# Shaping a nanobody against a 14-3-3 protein

The target is an animal 14-3-3 domain-containing protein, from a family known for recognizing phosphorylated partners. The site is a largely helical surface with both hydrophobic and charged side chains.

Target sequence: MTALEEKQENGEKKEYIKEYRTKIELELTIICDEVLDLLDEHLIKSDKEDKEEIPMPETEGQIFYLKMKGDYLRYKAEVASNDSDERKGIIKKSEEAYQKAHEKSCDQLSSTHPIRLGLALNFSVFYYEIMNDPKKACELAKKAFDDSIAELDQLKEDSYKDSTLIMQLLRDNLTLWTSDEQGDENEDDNE

The binder is a 114-residue nanobody, numbered sequentially rather than by an antibody scheme.

Starting sequence: QVQLVETGGGLVQPGGSLRLSCTASGFTFSEYWMTWYRQAPGKQRELVAVIFPDSKYKNYTDSVRGRFTISRDNTKNMVYLQMNSLKPEDTAVYYCNVPGGGSWGQGTQVTVSS

Folding the sequences together gives this model.
């Protein structure tokens, strides 16, 4: 097998991988859009319940649906064309959903509640991975972790495994991100 | 059934040291966070220290930071609290627990007095 034949085969493998990735990304976008349509229908009905609807429990449910909207918009952003106007629009909508969920969770849920903690985890990942803002990601994750530690005695037995797992994930991300964010693992000889 | 047995308390003069031990059973100890709480007479139980299953994270209430050290031995299902530079305000019954756990042991009395 000559070097030219190996180079040609590697070029063909790269093209196949690109085609396969594009197909998967389209399928993911379709699934995300279906989920987002369902979430928007539910969230729209919830916003109008003052007028005609049977009272629904104001709730973790609304916060969870807003978090899911943020999550699925984030997944769409991950597979969208980089730096497109479409991707920028998706990112803005993801941030808005997460921000609304965050504000409601801080107002209505305890700091040890697994939905509040899971939202903080995913919103911090959004800042780190999508917004390329590790400082904001760390601030959000650290505050969620510190607040939950301060109220640890309020943690309920039936939530223990979910809440402590998410708290550990928040701490793990903080450890990883502070190593990467600061670049203060810098060696003296990099100059 | 979760069982927690605290030992190592006693009477000590101000500035002295004690090492508390807690033996845990009835759950997979190595997977769970462990905490120390204390309760002084007439006061609510308060968190003193917390440690992760892998010991990589430890935290303390401000009044004991720098004087107390939490540690654990997952092979023996034990958690410890090394208490140095003890003060009269450290006088309390000390308990180990799992966060969110409903079961408490008898605790161990620590008395710091001249």

All structures and binding effects described here are computed, and none is measured. Each trial makes substitutions in the reference, the best binder so far, which is initially the starting design.

## Trial 1. Position 58

Changing lysine 58 to threonine has no appreciable predicted effect on binding. Neither residue at this CDR2 position makes a steady contact with the target. Elsewhere, the binder's Leu47 comes to rest against target Leu152, without evident benefit. The reference stands.

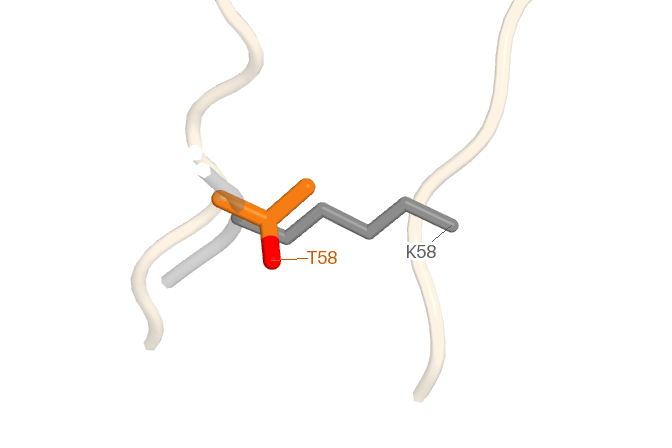
Lysine 58 to threonine, with the old side chain gray and the new orange; target residues, blue in these close-ups, are too distant to appear here. Each close-up shows one of several predicted models, with close polar atoms joined by dashes; only those that persist from model to model count as bonds in the text.

## Trial 2. Position 57

Of the reference and the tyrosine 57 to lysine variant, the reference is by far the better predicted binder, and it stays. Tyr57, in CDR2, lies against target Phe145 and Arg171, whereas the variant cannot be placed reliably. Losing an aromatic ring and bringing positive charge near an arginine are both plausible causes.

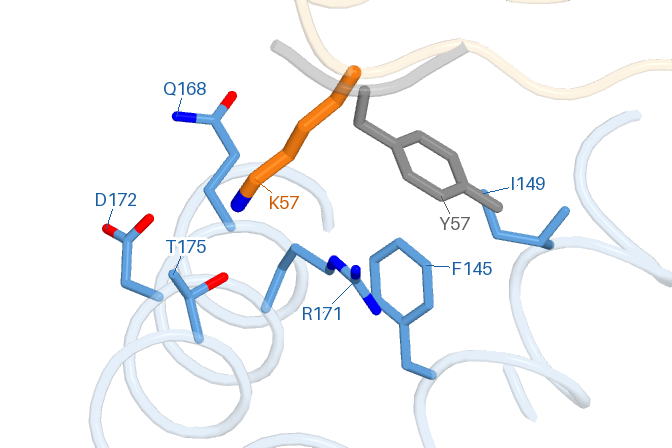
Tyrosine 57 to lysine, overlaid on the reference pose near target Phe145, Arg171 and Asp172.

## Trial 3. Positions 57 and 99

Introduced together, tyrosine 57 to arginine and proline 99 to arginine severely impair predicted binding. Again no reliable pose emerges. Besides losing Tyr57, the variant puts a long, charged side chain in CDR3, where Pro99 meets target Leu152 and Tyr160. Either change could be responsible, and neither is kept.

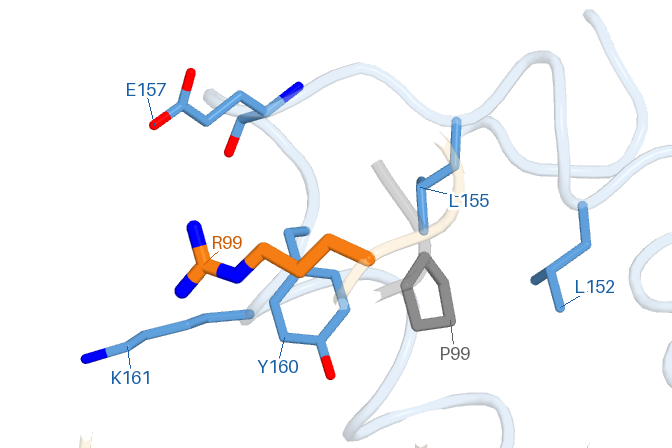
Proline 99 to arginine, overlaid on the reference pose near target Leu152 and Tyr160.

## Trial 4. Positions 33 and 54

For tryptophan 33 to isoleucine with aspartate 54 to serine, the computed change in binding is an increase. In CDR1, Trp33 spans target Ile149, Leu152, Thr164, Met167 and Gln168, hydrogen-bonding to the last. Ile33 retains Leu152, Thr164 and a backbone hydrogen bond to target Tyr160. In CDR2, Ser54 grazes target Gln168, whereas Asp54 has no steady partner.

The binder shifts: its Val50 and Phe52 reach target Ile149, and Phe52 gains Thr164 while leaving Arg171. Its Tyr57 and Val98 also lose contacts. A smaller residue 33 may allow better seating, although the two substitutions are not tested separately. This variant becomes the reference.

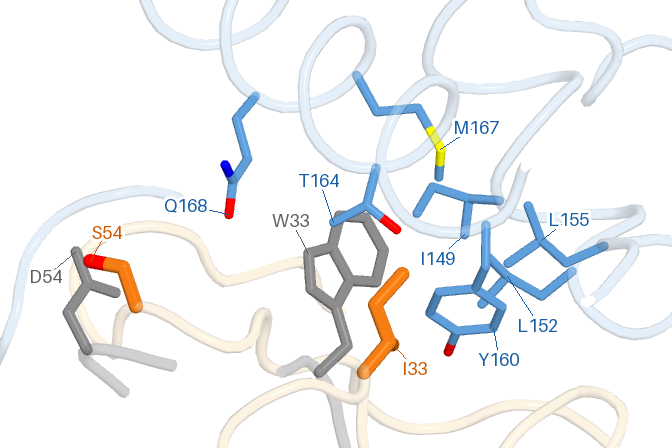
Tryptophan 33 to isoleucine and aspartate 54 to serine, with target Leu152, Tyr160, Thr164 and Gln168.

## Trial 5. Positions 32 and 58

As a result of tyrosine 32 to arginine and lysine 58 to threonine, predicted affinity is gained. In CDR1, Tyr32 simply rests on target Tyr160. Arg32 keeps that contact, adds a hydrogen bond to it and forms a salt bridge with target Glu157. Both Lys58 and Thr58 sit at the margin of the interface. Arginine is the likelier contributor, since Thr58 alone is neutral in trial 1, albeit in an earlier pose. Both are carried forward.

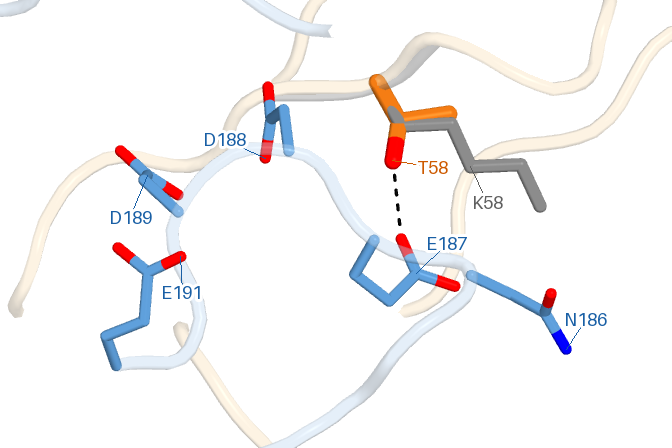
Lysine 58 to threonine, near target Asp189 and Glu191.

## Trial 6. Positions 32 and 33

With arginine 32 to tyrosine and isoleucine 33 to alanine, the modelled hold on the target loosens sharply. Tyr32 gives up arginine's salt bridge and hydrogen bond. Ala33 keeps the backbone bond but loses isoleucine's packing against target Leu152, Tyr160 and Thr164. The pose shifts, and binder Val50 and Pro53 lose contacts too. Polar and hydrophobic losses probably combine. The reference is retained.

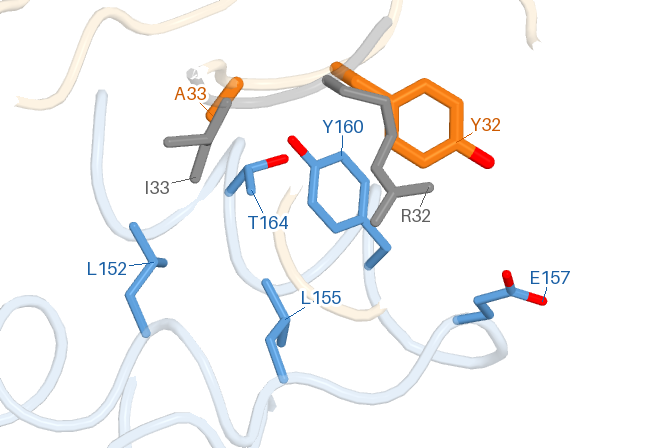
Arginine 32 to tyrosine and isoleucine 33 to alanine, with target Leu152, Glu157, Tyr160 and Thr164.

## Trial 7. Positions 33 and 54

Isoleucine 33 to leucine, paired with serine 54 to tyrosine, is predicted to be unfavorable. Leu33 still meets target Leu152, but its side chain leaves Tyr160 and Thr164. Tyr54 finds no steady partner, and binder Phe52 and Pro53 also part from Thr164. Leucine's different branching may fit less well, though Tyr54 could share the blame. Neither is kept.

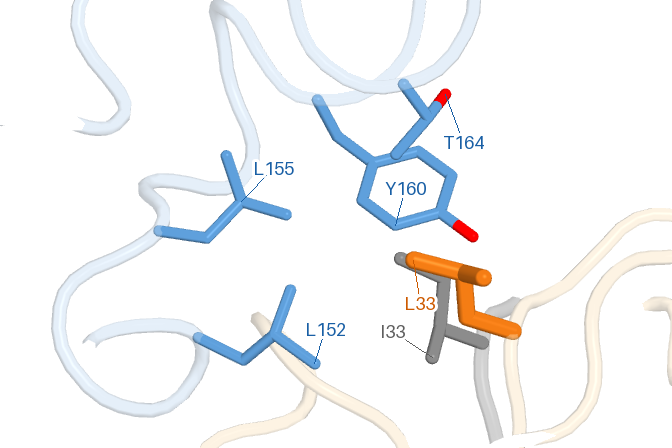
Isoleucine 33 to leucine, with target Leu152, Leu155, Tyr160 and Thr164.

## Trial 8. Position 100

Between the reference and the glycine 100 to histidine variant, neither is clearly the better predicted binder. Gly100, in CDR3, brushes target Asp153. Histidine extends toward Leu155 and Glu157 as well, but these glancing contacts apparently add little. Glycine stays.

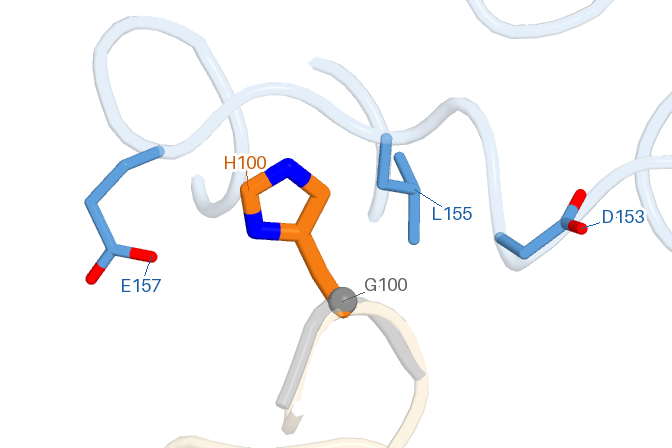
Glycine 100 to histidine, with target Asp153, Leu155 and Glu157.

## Trial 9. Position 50

When introduced into this binder, valine 50 to leucine impairs predicted binding. Val50, in CDR2, nestles against target Ile149 and Leu152, while leucine keeps only Ile149. Both are hydrophobic, so the compact shape of valine probably matters. Valine is retained.

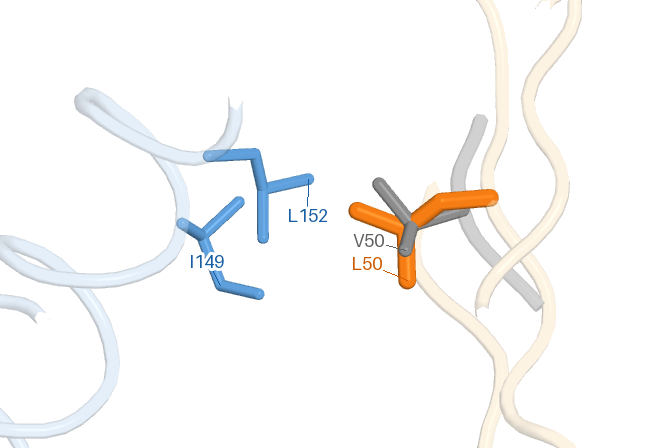
Valine 50 to leucine, with target Ile149 and Leu152.

## Trial 10. Position 54

For serine 54 to glutamine, the computed change in binding is negligible. The longer polar side chain only skims target Gln168, just as serine does. The reference is unchanged.

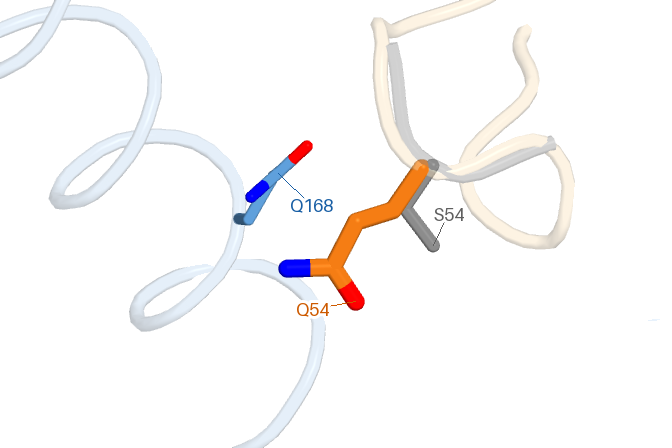
Serine 54 to glutamine, beside target Gln168.

## Trial 11. Position 54

As a result of serine 54 to asparagine, predicted affinity is neither gained nor lost. This shorter amide also makes only slight contact with target Gln168, suggesting a peripheral position that tolerates several neutral polar residues. Serine stays.

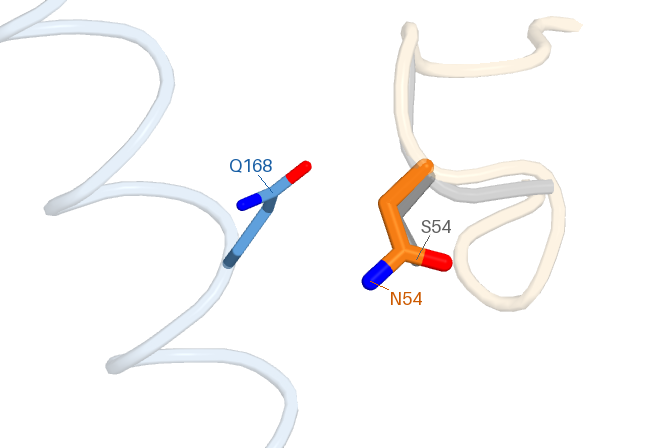
Serine 54 to asparagine, beside target Gln168.

## Trial 12. Positions 58 and 59

With threonine 58 to valine and asparagine 59 to tryptophan, the modelled hold is essentially unchanged. Val58 makes a backbone hydrogen bond to target Arg171, which Thr58 here only grazes. In CDR2, Trp59 keeps asparagine's contact with target Phe145 and adds Ile149, which binder Leu47 also reaches. The contacts do not explain why these additions bring no gain. The reference stands.

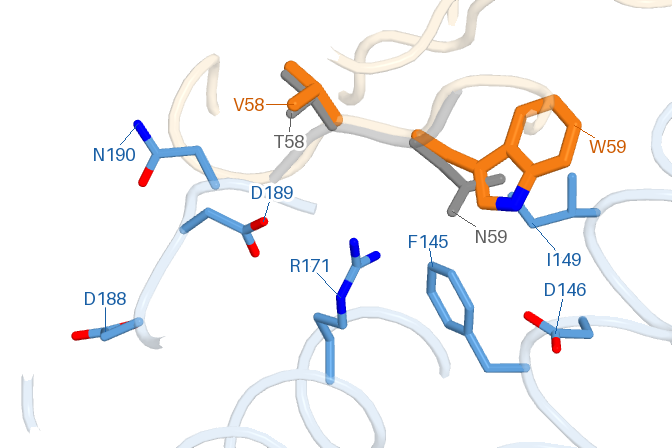
Threonine 58 to valine and asparagine 59 to tryptophan, with target Phe145, Ile149 and Arg171.

## Trial 13. Position 33

Isoleucine 33 to phenylalanine is predicted to be favorable. Phe33 preserves the contacts with target Leu152, Tyr160 and Thr164, including the backbone bond, and extends to Leu155 and Met167. The ring seems to fill this hydrophobic patch more completely, outweighing a lost salt bridge between binder Glu31 and target Lys161. The variant becomes the reference.

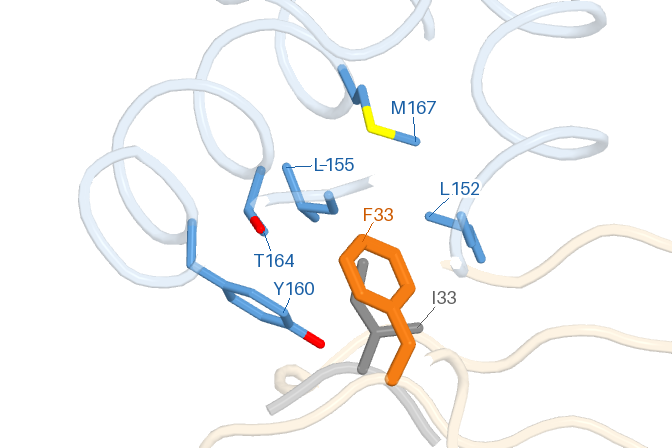
Isoleucine 33 to phenylalanine, with target Leu152, Leu155, Tyr160, Thr164 and Met167.

## Trial 14. Position 33

Of the reference and the phenylalanine 33 to leucine variant, the better predicted binder is the reference. Leucine stays with target Tyr160 but loses Leu152, Leu155, Thr164 and Met167. As trial 7 also suggests, hydrophobicity without the matching shape appears insufficient. Phenylalanine is retained.

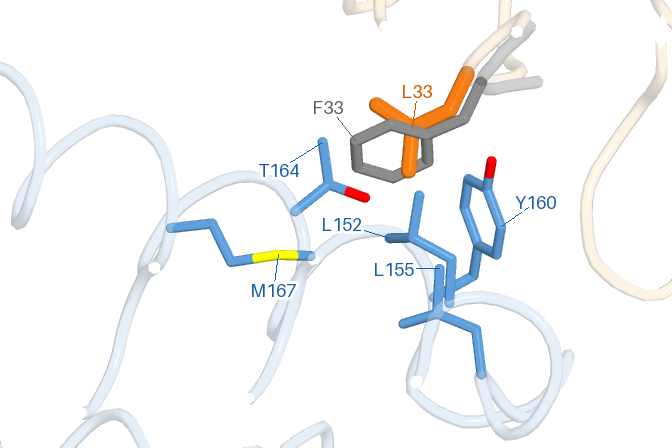
Phenylalanine 33 to leucine, with target Leu152, Leu155, Tyr160, Thr164 and Met167.

## Trial 15. Positions 53 and 58

Introduced together, proline 53 to aspartate and threonine 58 to serine impair predicted binding. In CDR2, Asp53 trades proline's packing against target Thr164 for a hydrogen bond to Gln168. Ser58 lacks the backbone bond to target Arg171 that Thr58 makes in this reference. The pose shifts, costing binder Arg32 its hydrogen bond to target Tyr160 and Phe33 its packing with Leu155 and Tyr160. New contacts elsewhere apparently fail to compensate, and neither substitution is kept.

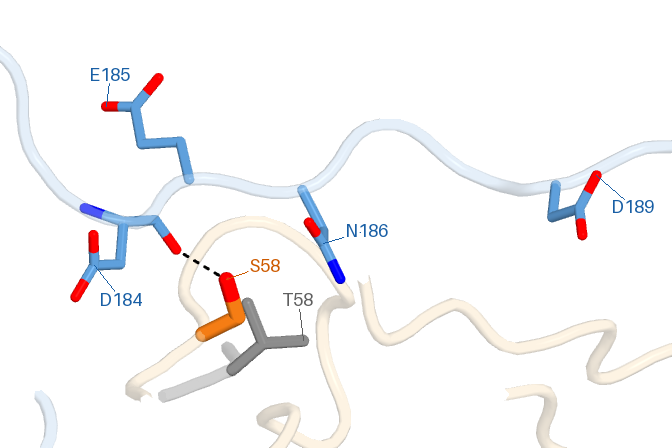
Threonine 58 to serine, near target Asp184, Glu185, Asn186 and Asp189.

## Trial 16. Positions 52 and 57

For phenylalanine 52 to tyrosine with tyrosine 57 to arginine, the computed change in binding is a large decrease. In the reference, Phe52 sits among target Phe145, Ile149, Met167 and Gln168. Tyr57 lies along target Gln168, Arg171 and Asp172, hydrogen-bonding to the aspartate. The variant has no dependable pose. Trials 2 and 3 cast suspicion on Arg57, although a hydroxyl in the mostly nonpolar surroundings of position 52 may also cost. The reference stands.

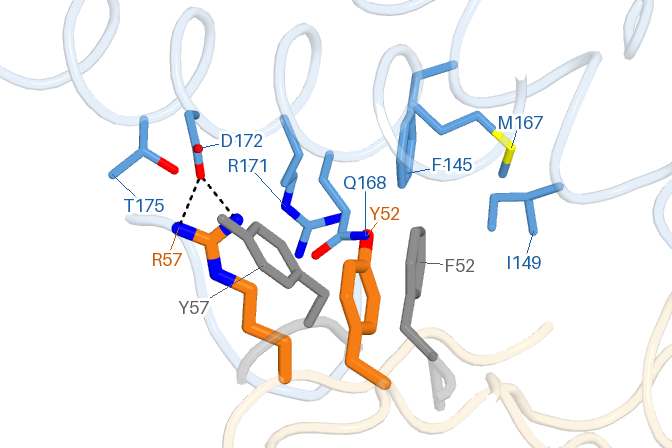
Phenylalanine 52 to tyrosine and tyrosine 57 to arginine, overlaid on the reference pose near target Phe145, Met167, Arg171 and Asp172.

## The resulting design

The best design comes from trial 13 and carries Arg32, Phe33, Ser54 and Thr58. It is predicted to bind far better than the starting design, with a confidently modelled interface.

Final sequence: QVQLVETGGGLVQPGGSLRLSCTASGFTFSERFMTWYRQAPGKQRELVAVIFPSSKYTNYTDSVRGRFTISRDNTKNMVYLQMNSLKPEDTAVYYCNVPGGGSWGQGTQVTVSS

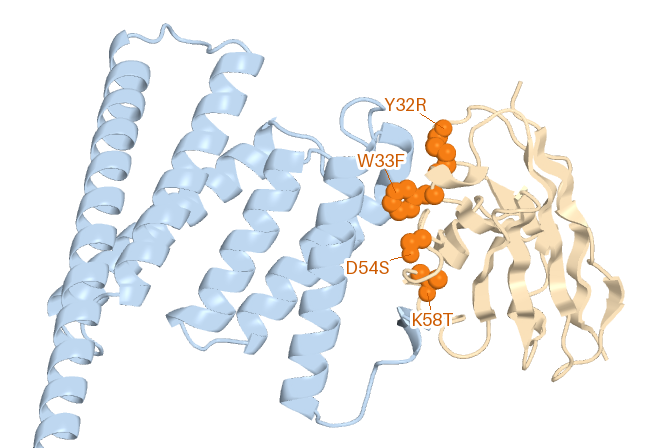
The final complex, with the target pale blue, the binder pale orange and side chains that differ from the start as orange spheres.

## What the target asks of a binder

The predictions favor a well-fitted hydrophobic center. Phenylalanine at binder position 33 covers target Leu152, Leu155, Tyr160, Thr164 and Met167. Compact Val50 suits target Ile149, while binder Phe52, Pro53 and Pro99 supply the surrounding packing, though these three are only replaced alongside other changes.

On the flanks, the predictions favor arginine at 32, which hydrogen-bonds to target Tyr160; its earlier salt bridge is not seen in the final model. They also favor tyrosine at 57, lying along target Arg171 and bonding to Asp172. Binder positions 54 and 100 tolerate some variation without predicted gain.

The choices to avoid are leucine at 33 or 50, probably alanine at 33, and a positive side chain at 57, which accompanies a large predicted loss every time it appears.